The starting design was an antibody Fv modelled against a DNA-binding helix-turn-helix protein from Peptoniphilus, whose sequence here may be just one domain. All structures and binding outcomes below came from computational prediction, and none was measured.

Target sequence: MLKNNILEIRKKKGITQKQIANAVGTTPQFISKLELGISNPSLTKAFEISRFLECGVEELYSFEDDK

Starting design: VH: EVQLVQSGAEVKKPGASVKVSCKASGYNILYLYSHWVRQAPGQGLEWIGGISPYFNFLVYRRKFQGRVTMTADTSTSTVYMELSSLRSEDTAVYYCARKVETRGLDVWGQGTLVTVSS VL: DVQVTQSPSSLSASVGDRVTITCRSSQSLLFSKDKHLLSWYLHKPGKAPQLLIYEASNRASGVPDRFSGSGSGTDFTLTISSLQPEDFATYYCMQNLSFPDTFGQGTKVEIK

Modelled complex:
């Protein structure tokens, strides 16, 4: 299962959904959908978010085994 | 080879401004945060702020908000920090540094002494 | 803001001594599994700071193996297993989990 860590990482860094949205050219609502797992970003958007948050893309998204 | 080379020492009077340059080689400044840190005489290291040229994103430590401006010129591979309304307590060595993801400040400029005296 | 505090402020030691310096943060520096965003720097007068340890325990490129970092959560330690003449300097920890990045006040390691 693909798990995203956007919410966890941005909160630790003190960065808002609006700041991410402005940086990568999207809406806070889209960032919210990513955090909730309702949507997935394009590969480009995933790398942009990870660079903005100063982390690797594999820290931003990871696979976890399902139960 | 990755290097950061800063502009030379400056002597300024109170109330003036100083603009320090930091030229990068061996990497593209567009894609990484550049940070500025200072050390006043007898004091520790103090983070001033950072800039991400790709995201047009700036973050300054609150005490410098309103007096500091950071800019980047990707065509010359140079970042700048300008500090205005200088006071004697702004006398310090100013460093630029780069940060790669979660690795802290791995490459530093040689430092620029700014002396503010009446 | 996240605060980091070093202990001790200074110490005197001889070549060959084992030296430990601690850094405590006001909140957890855990970023991801096993990764804590705490770095250590060496600073000598007239020179740029040098990154020694990143992510609490990883040595930066070219750093001798006598330097090691450990700790988790809020408590971190830099250890120099056998102090060398070039190691007399001021050491800083820095958290880079959240802006503003913050340094400890520094630990001056002096020759005894």
């Amino acid at each position: 299962m693909l798990k995203n860590n956007i919410l966890e990482i941005r909160k630790k860094k003190g960065i808002t959904q609006k700041q991410i949205a402005n940086a990568v050219g999207t809406t806070p609502q889209f960032i919210s959908k990513l955090e909730l797992g309702i949507s997935n970003p394009s590969l480009t958007k995933a790398f942009e978010i990870s660079r903005f948050l100063e982390c690797g893309v594999e820290e931003l998204y990871s696979f976890e085994d399902d139960k | 080879e990755v290097q950061l080379v800063q502009s030379g020492a400056e002597v300024k009077k109170p109330g003036a401004s100083v603009k320090v340059s930091c030229k990068a080689s061996g990497y593209n400044i567009l894609y990484l945060y550049s940070h500025w840190v200072r050390q006043a005489p007898g004091q520790g290291l103090e983070w001033i702020g950072g800039i991400s040229p790709y995201f047009n994103f700036l973050v300054y430590r609150r005490k410098f908000q309103g007096r500091v401006t950071m800019t980047a010129d990707t065509s010359t591979s140079t970042v700048y920090m300008e500090l205005s309304s200088l006071r004697s307590e702004d006398t310090a060595v100013y460093y630029c540094a780069r940060k790669v993801e979660t690795r802290g400040l791995d490459v530093w400029g040689q430092g620029t002494l700014v002396t503010v005296s009446s | 803001d996240v605060q980091v505090t070093q202990s001790p402020s200074s110490l005197s030691a001889s070549v060959g001594d084992r030296v430990t310096i601690t850094c405590r943060s006001s909140q957890s520096l855990l970023f991801s599994k096993d990764k804590h965003l705490l770095s250590w720097y060496l600073h000598k007068p007239g020179k740029a700071p040098q990154l020694l340890i990143y992510e609490a325990s990883n040595r930066a490129s070219g750093v001798p193996d006598r330097f090691s970092g450990s700790g988790s959560g809020t408590d971190f330690t830099l250890t120099i297993s056998s102090l060398q003449p070039e190691d007399f300097a001021t050491y800083y920890c820095m958290q880079n989990l959240s802006f503003p990045d913050t340094f400890g006040q520094g630990t001056k390691v002096e020759i005894k």

Residues are numbered sequentially along each chain, with binder residues marked VH or VL. On the VH side, VH F55 lay against target A23, V24, E48, R51 and F52, all in helices. VH F57 also touched target F52, VH Y33 hydrogen-bonded to that residue's backbone, and VH Y54 hydrogen-bonded to target E48. In the adjoining target loop, E54 formed a salt bridge with VH K99, and C55 met VH E101 and T102.

On the VL side, VL F31 sat among target I9, K13, C55 and E59. The backbones of VL L30 and F31 hydrogen-bonded to target K12, and VL K35 formed a salt bridge with target E59. VL L97 and S98 rested on target K12 and K13, respectively.

## VH E101R + VL F99Y

The double mutant VH E101R + VL F99Y was predicted to bind better than the starting design. VL F99 had only grazed target K13 and E54, whereas tyrosine, with its added hydroxyl, hydrogen-bonded to E54. At VH 101, a glutamate against target C55 gave way to an arginine against target E54, removing a negative charge near that acid. VL S98 gained a hydrogen bond to the target K12 backbone, while VH Y54 and T102 lost their packing against target E48 and C55, respectively.

Either mutation could have supplied the gain. Both were carried forward in the best design so far.

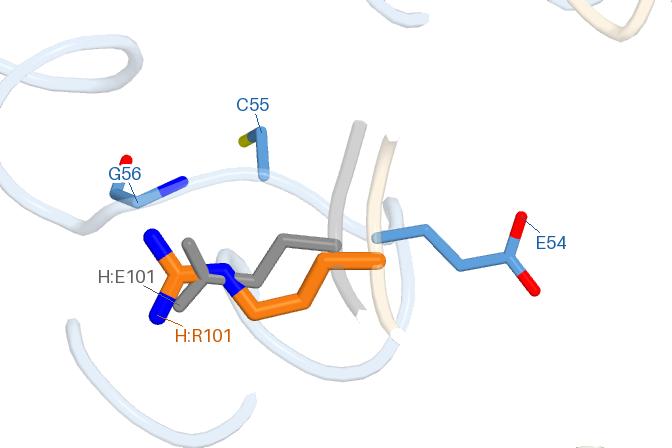
VH E101R beside target E54, C55 and G56, with the old side chain in gray, the new one in orange and target residues in blue. Dashes in these pictures mark polar contacts in a single prediction; the description keeps to bonds found in a majority of the models.

## VH F57I

VH F57I was predicted to be very harmful. The phenylalanine had lain against target Q19 and F52, while isoleucine kept F52 and exchanged Q19 for A23. VH F55 lost touch with target V24 and VL S98 lost its hydrogen bond, although VH Y54 and R101 gained some packing. Since the new residue was still hydrophobic, the site probably favored the reach and flat face of an aromatic ring.

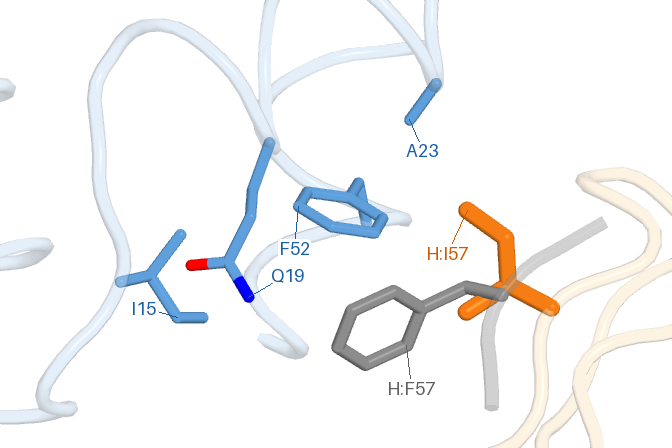
VH F57I with target I15, Q19, A23 and F52.

## VL L30I + VL S98D

VL L30I + VL S98D was predicted to bind far worse than the best design so far. VL 30 kept its backbone hydrogen bond to target K12. At VL 98, serine had bonded to the target K12 backbone and leaned on K13, but aspartate made only glancing contact with that stretch. A charged aspartate cannot donate a hydrogen bond as serine can, which makes it the likelier cause, though neither mutation was tried alone.

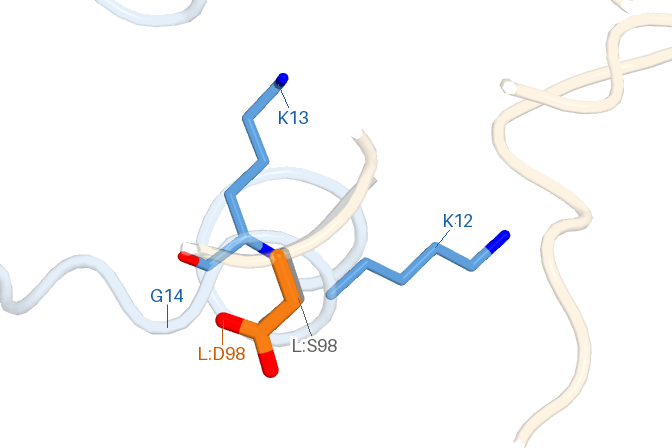
VL S98D with target K12, K13 and G14.

## VH R101D

The mutation VH R101D was predicted to be harmful. Arginine had rested against target E54, whereas the short aspartate scarcely reached E54 or C55. VH Y54 regained its packing against target E48 without making up the difference. Bringing a carboxylate back near target E54 may have been unfavorable.

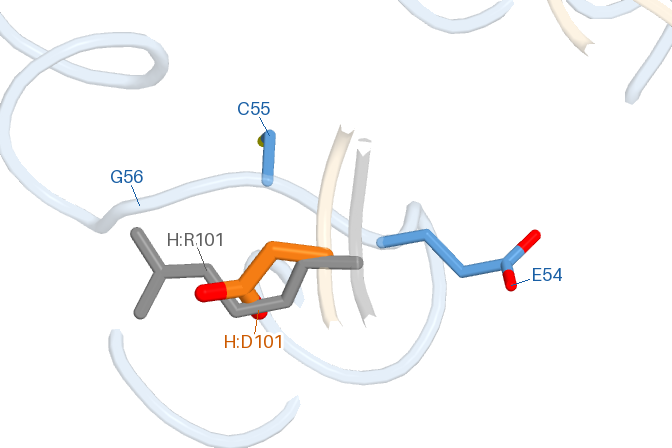
VH R101D with target E54, C55 and G56.

## VH Y54W + VH F57V

Together, VH Y54W + VH F57V were predicted to be very harmful. Tryptophan at VH 54 only brushed target E48, as the tyrosine had. Valine at VH 57 kept contact with target F52 but lost Q19. As with VH F57I, the contact between VH F55 and target V24 disappeared, along with the VL S98 hydrogen bond. That resemblance pointed to the missing ring at VH 57, without ruling out a cost from the tryptophan.

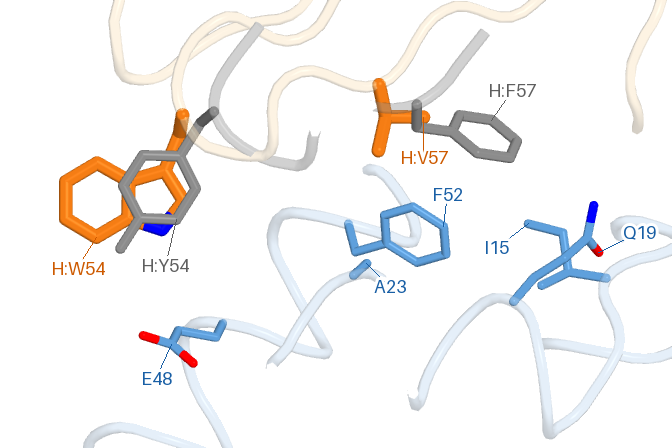
VH Y54W + VH F57V with target I15, Q19, A23, E48 and F52.

## VH R101S

VH R101S was predicted to be harmless but no improvement, so arginine stayed. Serine gave up the packing against target E54 and hardly touched the loop. This suggested that neither that packing nor a positive charge was essential, and that aspartate had suffered more from its charge than from its shortness.

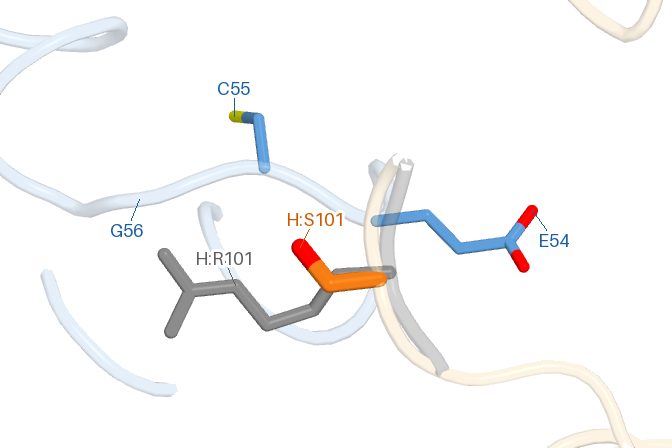
VH R101S with target E54, C55 and G56.

## VL N96S

The VL N96S mutant was predicted to bind about as well as the best design so far, and was not kept. Asparagine and serine both made only marginal contact with target K13, so exchanging these small polar residues had little to disturb.

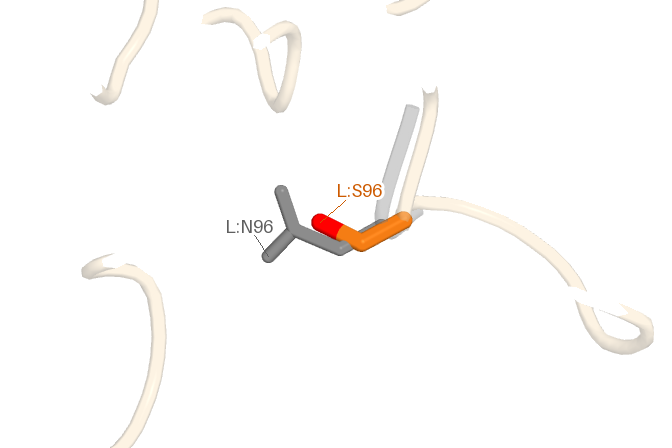
VL N96S, with no target residue near enough to be drawn.

## VH F55M + VL L97W

VH F55M + VL L97W was predicted to bind much worse. VH F55 had covered target A23, V24, E48, R51 and F52, and VL L97 had lain along target K12. The mutant could not be placed reliably on the target, so its contacts were unknown. A flexible methionine may have covered the helical patch poorly, or tryptophan may have been too bulky beside target K12, but the effects could not be separated.

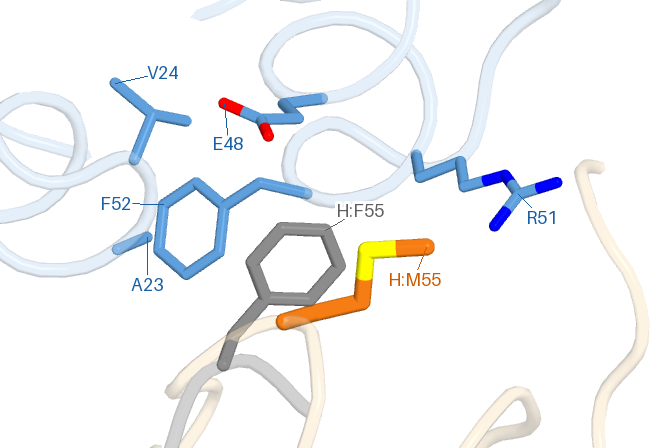
VH F55M with target A23, V24, E48, R51 and F52.

## VH R101Y

VH R101Y was predicted to be harmless, leaving binding essentially unchanged. The tyrosine lay against target E54 as arginine had, another sign that a neutral residue could serve here. Arginine was retained.

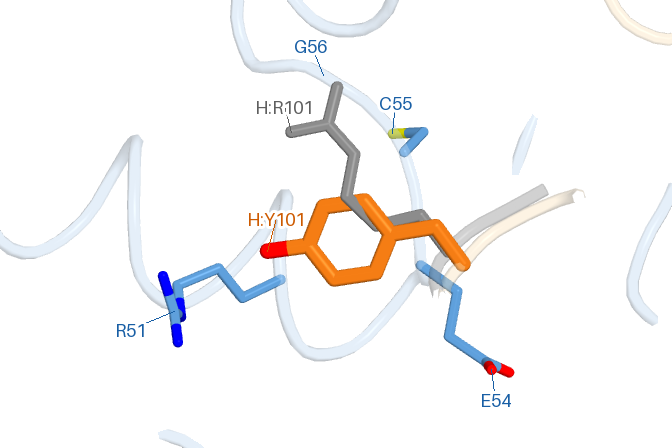
VH R101Y with target R51, E54, C55 and G56.

## VL L30Q

With VL L30Q, the design was predicted to bind about the same, and the mutation was not carried forward. The hydrogen bond from VL 30 to target K12 survived, presumably because it used the binder's backbone. A nearby hydrogen bond between VL S32 and target E59 was lost at no evident cost.

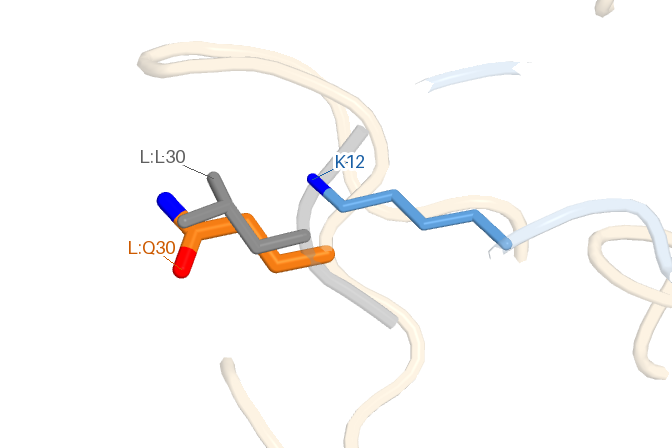
VL L30Q with target K12.

## VH F57L + VL L97K

The pair VH F57L + VL L97K was predicted to be very harmful. No trustworthy model of the complex emerged, leaving only the old contacts to reason from. VH F57L removed the ring that had met target Q19 and F52, while VL L97K put a positive charge where leucine had touched the positive target K12. Either or both could have been responsible.

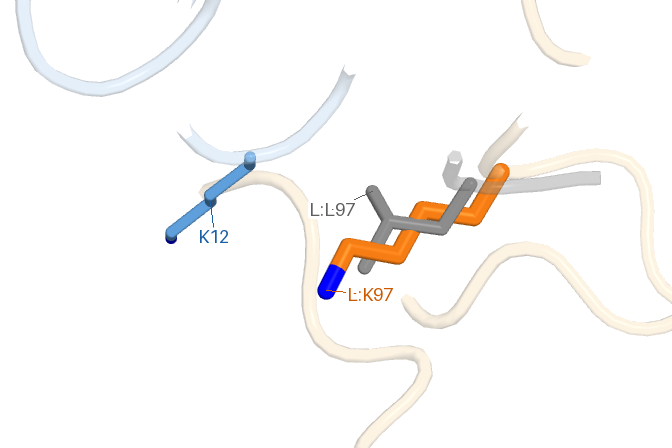
VL L97K with target K12.

## VH K99G

VH K99G was predicted to bind worse. Lysine had both packed against target E54 and formed a salt bridge with it, whereas glycine made no consistent target contact. VH R101 also came away from target E54, and VH F55 from target V24. The missing charge pair was the simplest explanation, although glycine may also have loosened CDR-H3.

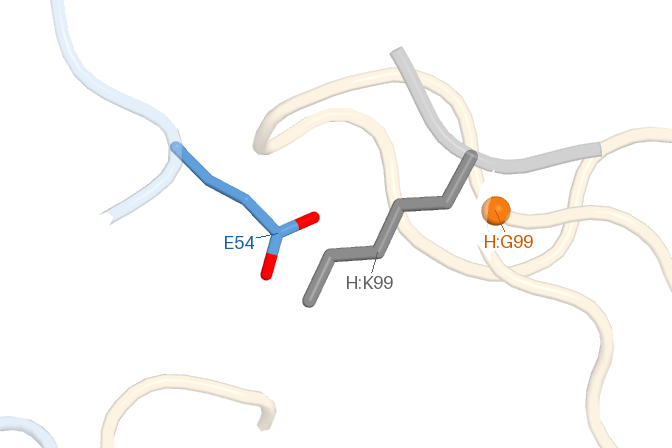
VH K99G with target E54.

## VH R101K

VH R101K was predicted to be harmful. Lysine kept the positive charge and lay against target E54 just as arginine had, so the contacts did not explain the result. With serine and tyrosine both tolerated, charge alone could not account for this position's preferences.

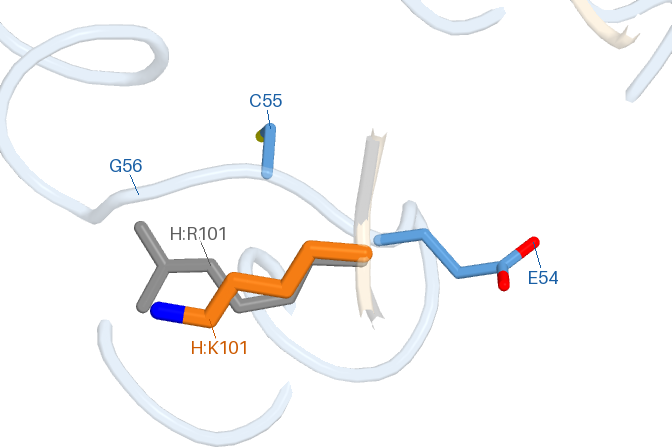
VH R101K with target E54, C55 and G56.

## VH R101K + VL S98Y

The mutant VH R101K + VL S98Y was predicted to bind worse than the best design so far. Here the lysine met target C55 instead of E54. Tyrosine at VL 98 leaned on target K12, giving up serine's hydrogen bond to that backbone and its contact with K13. VL F31 lost its own hold on target K12 and K13, and VL S32 its bond to target E59, while VH T102 and VL Y99 picked up target C55 and K13, respectively.

The larger ring may have displaced CDR-L1, but VH R101K was unfavorable alone, so the tyrosine's share was unclear.

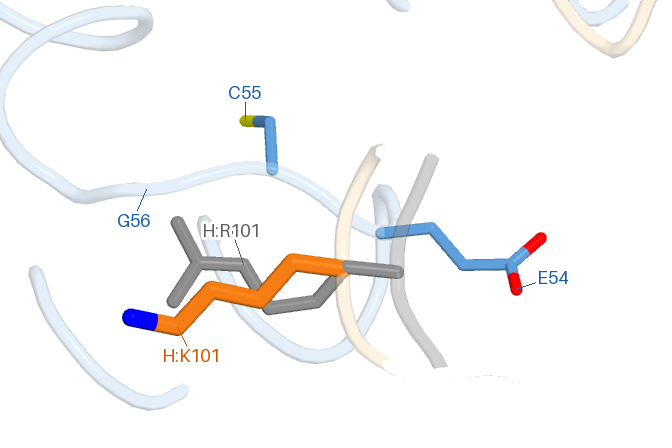
VH R101K in the double mutant, with target E54, C55 and G56.

## VH Y31D

VH Y31D was predicted to be helpful. This CDR-H1 tyrosine had only skimmed target R51, whereas aspartate formed a salt bridge with it. Target R51 also gained a hydrogen bond with the VH L30 backbone and packing from VH Y54, while VH F55 let go of target V24 and E48. Giving the arginine an oppositely charged partner apparently outweighed those losses, and the mutation joined the best design so far.

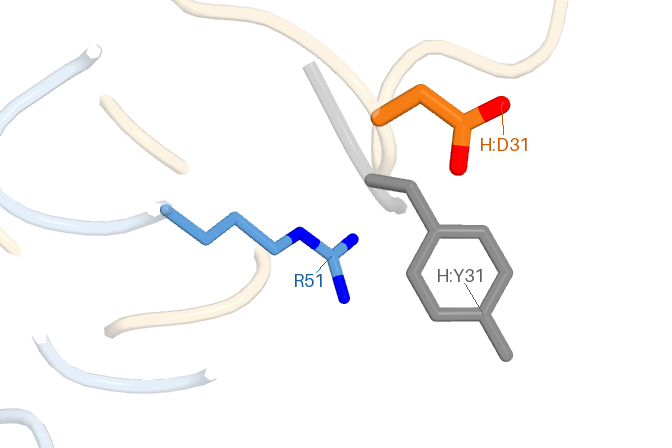
VH Y31D with target R51.

## VL D101H

With VL D101H added, the design was predicted to bind better, and the mutation was kept. Neither aspartate nor histidine at this CDR-L3 position made a lasting contact with the target, so the contacts offered no explanation. An indirect effect on loop shape or overall charge was possible.

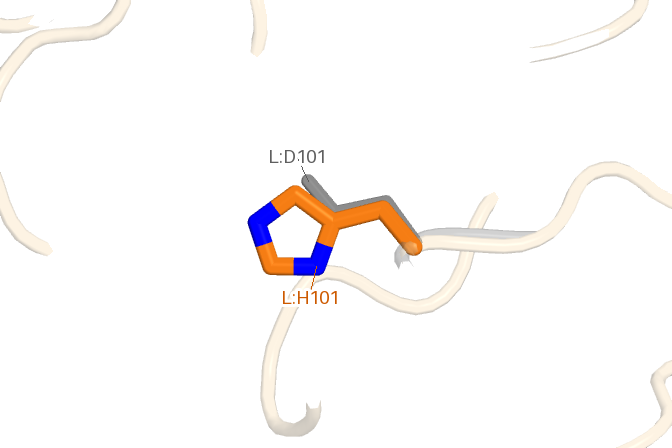
VL D101H, with no target residue near enough to be drawn.

## The best design and what the target favored

The best design overall carried VH Y31D + VH E101R + VL F99Y + VL D101H. It was predicted to bind far better than the starting design, and its interface was modelled with confidence.

Final design: VH: EVQLVQSGAEVKKPGASVKVSCKASGYNILDLYSHWVRQAPGQGLEWIGGISPYFNFLVYRRKFQGRVTMTADTSTSTVYMELSSLRSEDTAVYYCARKVRTRGLDVWGQGTLVTVSS VL: DVQVTQSPSSLSASVGDRVTITCRSSQSLLFSKDKHLLSWYLHKPGKAPQLLIYEASNRASGVPDRFSGSGSGTDFTLTISSLQPEDFATYYCMQNLSYPHTFGQGTKVEIK

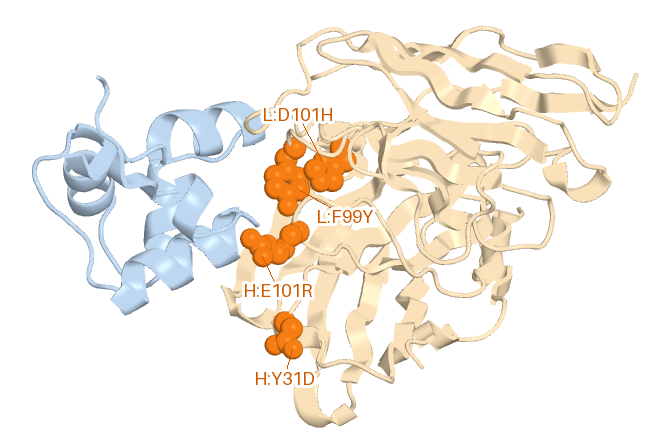
The whole final complex, with the target in pale blue, the binder in pale orange and side chains that differ from the start as orange spheres.

The predictions favored aromatic rings on the target's helical surface, with VH F55 against target A23, R51 and F52, and VH F57 against target Q19 and F52. The evidence was clearest at VH 57, where even isoleucine alone carried a large predicted cost. Aspartate was favored over tyrosine at VH 31, near target R51, although its salt bridge was not among the final model's contacts.

Around target E54, the models favored a lysine at VH 99 for the salt bridge and a hydrogen-bonding tyrosine at VL 99, though the latter was never tested alone. VH Y33 packed alongside. In the final model, VL Y99 also touched target I15 and made a backbone hydrogen bond with target K13. Target K12 was held by the backbones of VL L30 and F31, the hydrophobic VL L97 and the small hydroxyl-bearing VL S98, while VL S32 and K35 engaged target E59.

There was room for variation at VL 30 and VL 96, and VH 101 accepted arginine, serine or tyrosine. The predictions argued against aliphatic residues at VH 57, removing the VH K99 side chain, and aspartate or lysine at VH 101. On the weaker evidence of double mutants, they also favored leaving VH F55, VL L97 and VL S98 as they were.